# A nanobody interface on a Pectobacterium CN hydrolase domain

An arginine, long, flexible and positively charged, projects from a helix of the CN hydrolase domain-containing protein of Pectobacterium. The site around it mixes charged, polar and aromatic side chains, and the binder considered here is a nanobody of 119 residues. Every structure and binding outcome below is computed, and none has been measured.

Target sequence: MIIFQPEKETLFYSKRLLHPDEMPFFKQGMQQTTVSVEGKLIVPAICYESLQPIHALEAANLGADLYVTSVAKSSNGVVRAYAHYPEIAREYDMFILMANAVGHADNFICAGQSAIWDREGKLLIQADATHEALLILDTETDKVTIIEKDLLFQS

Starting nanobody: EVQLQESGGGLVQAGGSLRLSCAASGRISSVDGMGWFRQAPGKEREFVAEIMFSGGSTYYADSVKGRFTISRDNAKNTVYLQMNSLKPEDTAVYYCAAFYDGDVDIEYWGQGTQVTVSS

In silico complex, binder last:
């Protein structure tokens, strides 16, 4: 995962908790990357590790305000994530932002539905299953906005 | 490949209880979690509950929290759904599912077992 911020150096995050089938082919990341924005701490998570409670616990111990997951999930994978992430949000007192792909990934279709949950596990906003979108959380007001890709290019 | 066989469905009065079982066979070592979905006539299949094999964490749909309990018997490769305080709205075909959460999402499904809750 590559992390860009206005007027700051690019950060890199390597997945820390690998699936057992990934271990023969990939090296675990050694260090949790964090991003601080206006006094809020953001902790990223990659795919499999975002479903591992120990990763979310470590984020909470770092003082995370937001847990941001980057995933590639099918329709049933999204349904399972929608059952998992609200519990993690409540248990560890964090916002959770899931970024899921749309379209073909390997031999399945990613079901989109990127979403944001608040610290109480309430779903604040949800993208559809097929369109690219930008989900925005204002960390001062907790207000959420969605912008579809086609609207981003209109003058 | 993983094969799943459900059992324990049937007819029960509202307020009653049932226990569903799902026996797994085949390449079970490649399964990361097992759970239950259900489908009522004319509706889409919906999530009910899941148990994760690593750590034993459990997850439930809001409509069943506090009434249903998922558990696992590792020695028998069997997952159970204890359903208490059943309502007519719980009437559906209940499907066992197993999931592989590696590089790709892989799903295995049972044939389903009918649960009917009479008022």
């Amino acid at each position: 995962m590559i992390i860009f911020q206005p007027e700051k150096e690019t950060l890199f995050y390597s997945k820390r908790l690998l699936h057992p089938d990934e271990m023969p082919f990939f090296k675990q990341g050694m260090q949790q990357t964090t991003v601080s924005v206006e006094g809020k701490l953001i902790v990223p998570a990659i795919c499999y590790e975002s479903l591992q409670p120990i990763h979310a616990l470590e984020a909470a111990n770092l003082g995370a305000d937001l847990y941001v997951t980057s995933v590639a999930k099918s329709s049933n994978g999204v349904v399972r994530a929608y059952a998992h992430y609200p519990e993690i949000a409540r248990e560890y007192d964090m916002f959770i932002l899931m970024a899921n792909a749309v379209g073909h990934a390997d031999n399945f279709i990613c079901a989109g539905q990127s979403a944001i949950w608040d610290r109480e596990g309430k779903l604040l906003i949800q993208a559809d299953a097929t369109h690219e979108a930008l989900l925005i959380l204002d960390t001062e007001t907790d207000k959420v906005t969605i912008i579809e890709k086609d609207l981003l290019f209109q003058s | 490949e993983v094969q799943l066989q459900e059992s324990g469905g049937g007819l029960v009065q509202a307020g009653g209880s049932l226990r569903l079982s799902c026996a797994a066979s085949g390449r079970i070592s490649s399964v990361d979690g097992m759970g239950w979905f259900r489908q009522a006539p004319g509706k889409e299949r919906e999530f009910v509950a899941e148990i994760m094999f690593s750590g034993g964490s459990t997850y439930y749909a809001d409509s069943v929290k506090g009434r249903f309990t998922i558990s696992r018997d590792n020695a028998k490769n069997t997952v159970y759904l204890q359903m208490n305080s059943l309502k007519p709205e719980d009437t559906a075909v209940y499907y066992c599912a197993a999931f592989y959460d590696g590089d790709v999402d892989i799903e295995y499904w049972g044939q389903g077992t009918q649960v009917t809750v009479s008022s």

Numbering runs sequentially along each chain, without an antibody scheme. The arginine is target Arg80, and in the starting model it meets binder Glu50, Phe99 and Asp101. Each design applies one or more swaps to the parent sequence, meaning the best binder found so far, and is compared with it.

## Around Arg80 and His84

The first design combines Y59H, F99Y and E107Q. Binder Tyr59, in CDR2, lies against target Ala83, His84 and Glu87, while in CDR3 Phe99 rests on target Arg80 and Glu107 hydrogen-bonds to target Asn76. Provided all three swaps are present, the binder's hold is predicted to loosen greatly. The complex cannot be modelled reliably, and the loss cannot be assigned to any one swap.

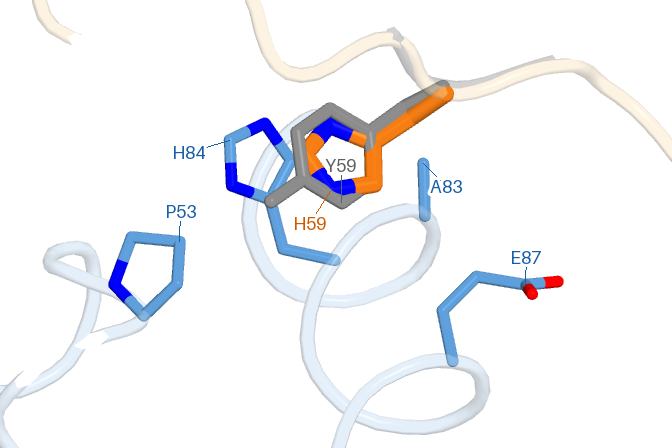
Y59H laid onto the parent's pose, with the old side chain gray, the new one orange, and target Pro53, Ala83, His84 and Glu87 blue. Here and below, any dashes link polar atoms that lie close in one sampled model; a bond that most other predictions lack is treated as absent in the text.

The next swap, M52F, replaces a CDR2 methionine that leans on target His84. It is a large predicted loss for binding. No dependable pose emerges, but a rigid ring may fit poorly where a flexible chain could adapt.

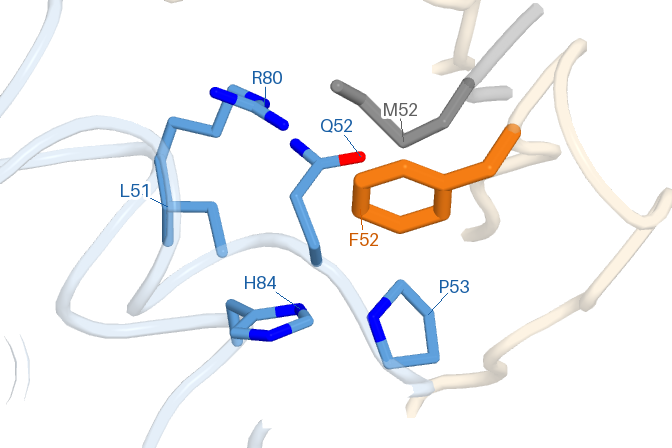
M52F near target Leu51, Pro53, Arg80 and His84.

D32N, F99R and D103E come together. Binder Asp32, in CDR1, hydrogen-bonds to target His19, Phe99 contacts target Arg80, and Asp103 sits near the like charge of target Glu22. So altered, the binder is modelled as binding far less readily, and its placement is uncertain. An arginine beside Arg80 could be repelled, though the other swaps may contribute.

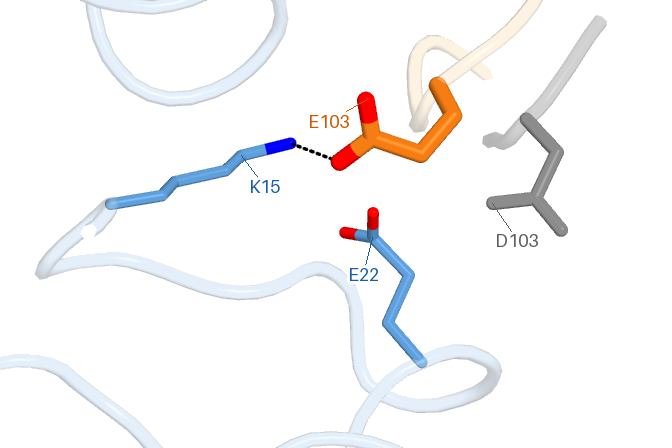
D103E with target Lys15 and Glu22.

D101L removes the CDR3 aspartate that forms a salt bridge with target Arg80. With this swap, the binder is expected to bind much less tightly. No trustworthy pose results, but in this parent sequence the loss plausibly comes from depriving the arginine of an acidic partner.

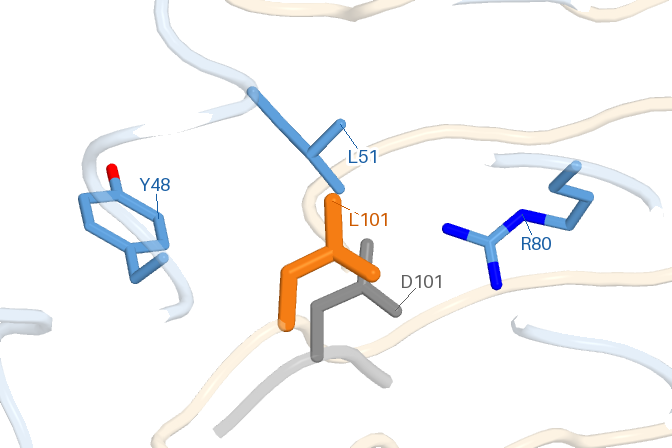
D101L with target Tyr48, Leu51 and Arg80.

F99L exchanges the ring resting on target Arg80 for a branched aliphatic chain. The computed binding call is a large loss, again without a settled pose. Leucine keeps the hydrophobicity, so the position may need the flat aromatic face that phenylalanine offers an arginine. The starting nanobody remains the parent sequence.

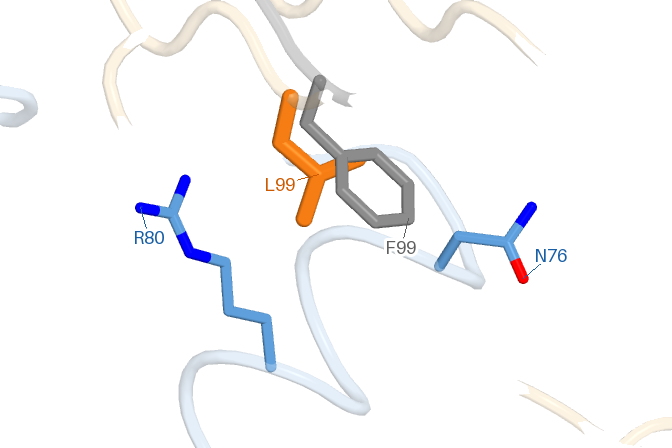
F99L with target Asn76 and Arg80.

## CDR3 and the target loops

M52I, V104N and E107D alter binder residues that touch, respectively, target His84, target Asp106 and Phe108, and target Asn76. Provided these swaps are present, the hold is predicted to loosen, and they are dropped. Binder Asp107 keeps the hydrogen bond to Asn76, but Ile52 and Asn104 only graze the target, and binder Glu50 no longer lies snugly against Arg80. Poorer packing is the likely cost, despite a new contact between binder Asp105 and target Phe108.

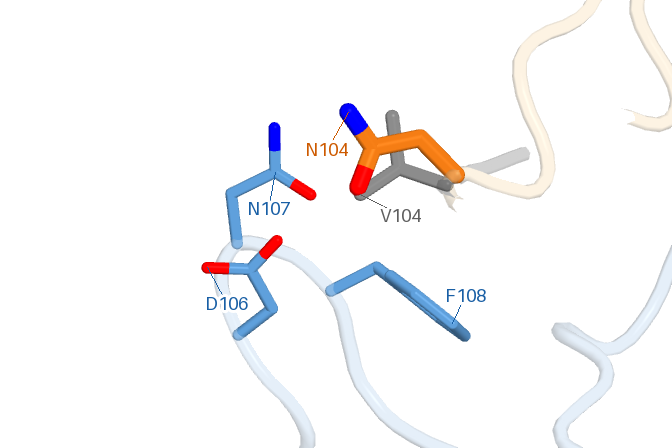
V104N with target Asp106, Asn107 and Phe108.

The following design joins G33S, D101L and D105E. Binder Gly33 has no steady contact, Asp101 pairs with target Arg80, and Asp105 hydrogen-bonds to target Ser74. The combination is a predicted gain for binding and becomes the parent sequence.

Binder Glu105 now forms salt bridges with target Lys73 and Arg80, Leu101 settles against target Tyr48, and Ser33 brushes Arg80. Framework residues Phe37 and Phe47 also gain contact with Arg80. D101L alone was a large predicted loss, so its effect depends on context. The longer acid at 105 probably takes over the pairing with Arg80, freeing position 101 for hydrophobic contact, although no design isolates this.

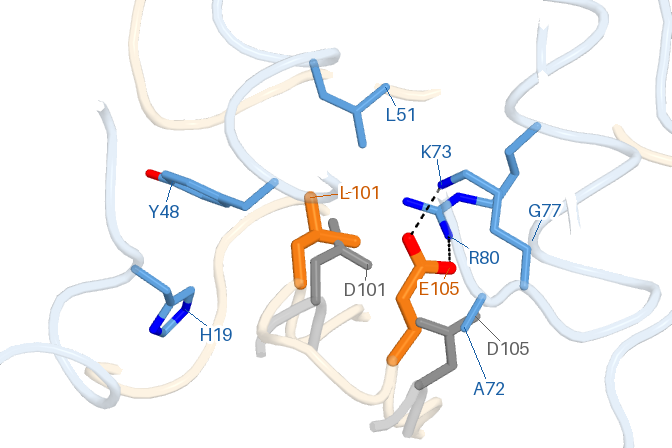
D105E and D101L with target Tyr48, Lys73 and Arg80.

S54N, Y100R and V104M follow. In the new parent, binder Ser54 only skims target Gln52, Tyr100 no longer has a steady partner, and Val104 touches target Phe108. Carrying these swaps, the binder is modelled as binding more readily, and all three are kept. Asn54 hydrogen-bonds to Gln52, Arg100 lies along target His19 and Asp21 and forms a salt bridge with the latter, and Met104 stays on Phe108. The added polar pairings may explain the gain, but the credit is shared.

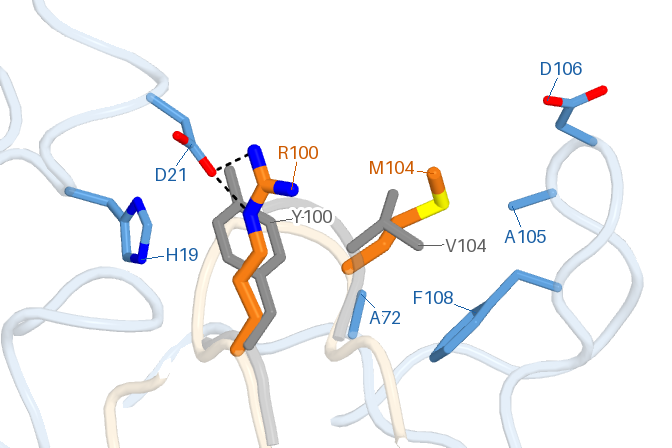
V104M and Y100R with target His19, Asp21 and Phe108.

Y59L, D103S and E105R remove the binder's ring on the target His84 helix, an aspartate now paired with target Lys15, and the glutamate bridging target Lys73 and Arg80. With them, the binder is expected to bind much less tightly. The pose is unreliable, but placing an arginine between two positive target residues is a likely liability.

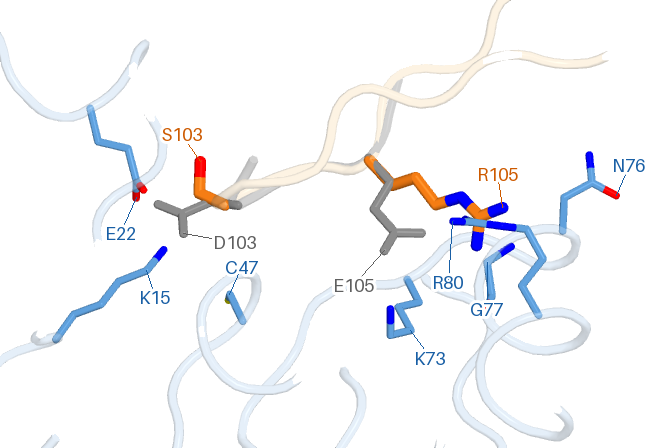
E105R and D103S laid onto the parent's pose, with target Lys15, Glu22, Lys73 and Arg80.

## CDR1, CDR2 and their neighbours

S30Q, D32S and Y59R change binder Ser30, which brushes target His19, Asp32, which hydrogen-bonds to it, and Tyr59 on the His84 helix. The computed call is a large loss, with no credible pose. Any benefit from an arginine near target Glu87 apparently fails to offset the lost ring or the changes beside His19.

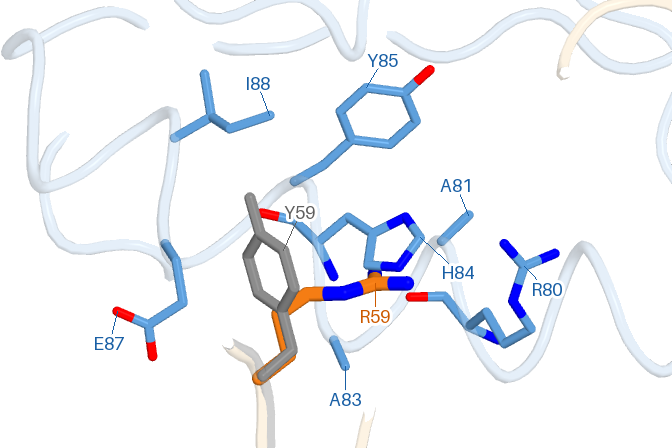
Y59R laid onto the parent's pose, with target Ala83, His84 and Glu87.

In S33W, L101Y and D103Q, the binder residues replaced are the serine grazing target Arg80, the leucine on target Tyr48 and the aspartate paired with target Lys15. Provided all are present, the hold is predicted to loosen sharply. Trp33 reaches target His84 and Tyr101 touches Tyr48 and Leu51, but the Lys15 salt bridge disappears, as do binder Asn54's bond to Gln52 and Tyr59's contact with Ala83. The added bulk may displace neighbouring residues.

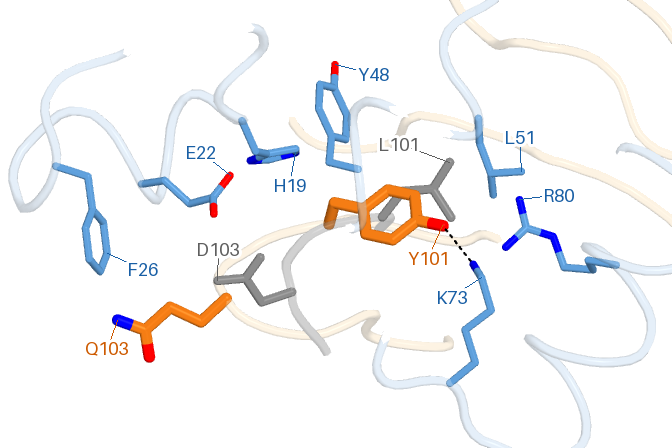
L101Y and D103Q with target Glu22, Phe26, Tyr48 and Leu51.

S33G, Y59R and F99V shrink both the serine and the phenylalanine beside target Arg80 and replace the tyrosine on target His84. The set is a large predicted loss for binding and yields no reliable complex. Valine lacks an aromatic face, just as leucine did, though the swaps cannot be separated here.

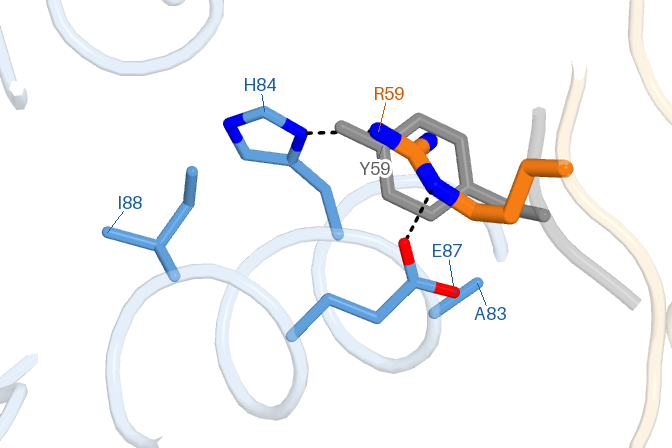
Y59R with target Ala83, His84, Glu87 and Ile88.

D32F, M52I and F99Y affect the binder's hydrogen bond to target His19, a methionine that in this parent touches target Leu51, and the ring on target Arg80. The resulting binder is modelled as binding far less readily, with no firm placement. Tyrosine at 99 has now appeared in two poorly ranked designs, so aromaticity may not suffice, but it is never tested alone.

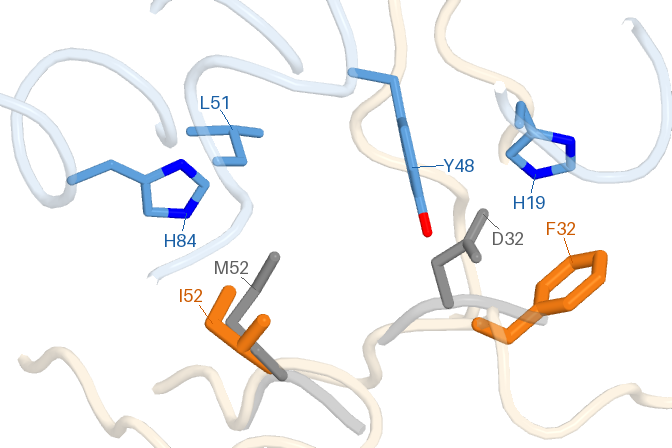
M52I and D32F laid onto the parent's pose, with target His19, Tyr48, Leu51 and His84.

## Between His19 and Asn76

L101Q, D103L and E107Y replace the binder's leucine on target Tyr48, its aspartate at target Lys15, and a glutamate that hydrogen-bonds to target Ser74 and Asn76. With these, the binder is expected to bind much less tightly. Gln101 keeps Tyr48 and gains a backbone hydrogen bond with target His19, Leu103 meets target Glu22 and Phe26, and Tyr107 bonds to target Gly77 and Arg80. However, the Lys15 pairing, binder Glu105's salt bridge to Arg80 and Asn54's bond to Gln52 are all lost. Neutral contacts seem to be poor substitutes for these charge pairs.

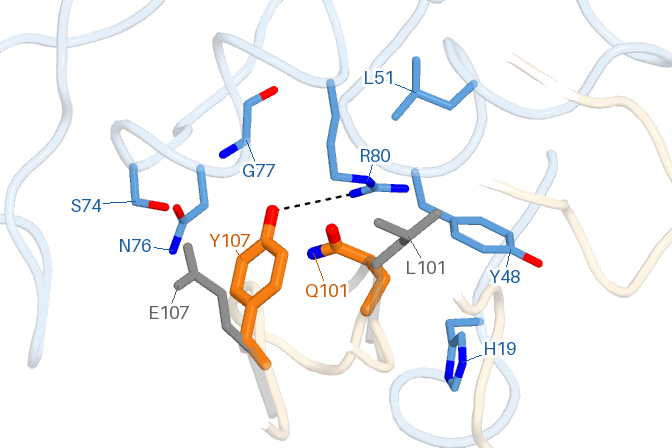
E107Y and L101Q with target His19, Tyr48, Asn76, Gly77 and Arg80.

G102T adds a side chain to a CDR3 glycine that lightly touches target His19. The computed binding call is a gain, and the swap is kept. Thr102 nestles against target His19 and Asp21, and binder Asp103 gains contact with target Cys47. Binder Arg100 gives up its close packing on Asp21 but retains the salt bridge. Threonine probably fills spare space and may also stiffen the loop.

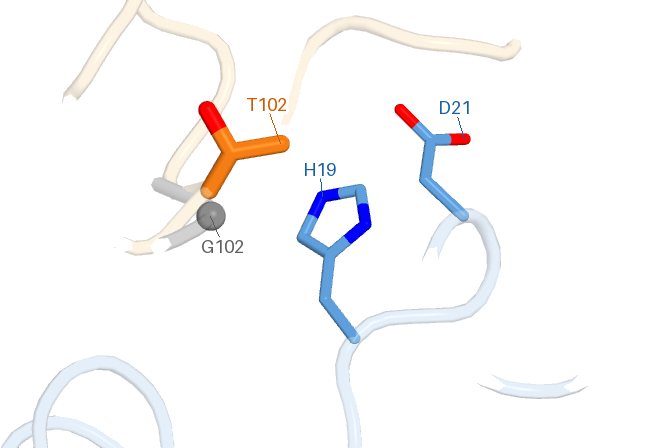
G102T with target His19 and Asp21.

## The assembled interface

The best design carries G33S, S54N, Y100R, D101L, G102T, V104M and D105E. It is predicted to bind far better than the starting nanobody, and its interface is modelled with confidence.

Final nanobody: EVQLQESGGGLVQAGGSLRLSCAASGRISSVDSMGWFRQAPGKEREFVAEIMFNGGSTYYADSVKGRFTISRDNAKNTVYLQMNSLKPEDTAVYYCAAFRLTDMEIEYWGQGTQVTVSS

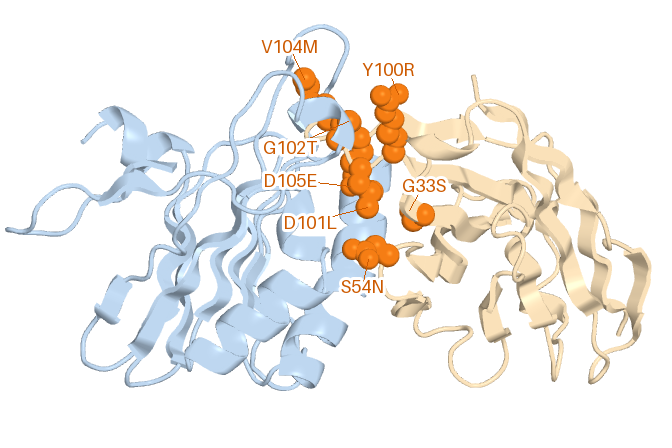
The whole final complex, with the target pale blue, the binder pale orange, and side chains that differ from the start as orange spheres.

The predictions favor surrounding target Arg80 with acids and aromatic rings: binder Glu50 and Glu105, together with Phe37, Phe47 and Phe99. They also favor matching the outlying charges, with binder Asp103 at target Lys15, Glu105 at Lys73 and Arg100 at Asp21. Hydrophobic contact comes from binder Met52 and Tyr59 at target His84, Leu101 at Tyr48 and Met104 at Phe108. Hydrogen bonds from binder Asp32, Asn54 and Glu107 reach target His19, Gln52 and Ser74 with Asn76, respectively, and the compact Thr102 fits beside His19.

Single swaps argue against leucine at binder position 99, phenylalanine at 52, and removing the acid at 101 without another to partner Arg80. Combined swaps caution, less directly, against positive charge facing Arg80, bulk at 33, and replacing binder Asp32, Tyr59 or Asp103.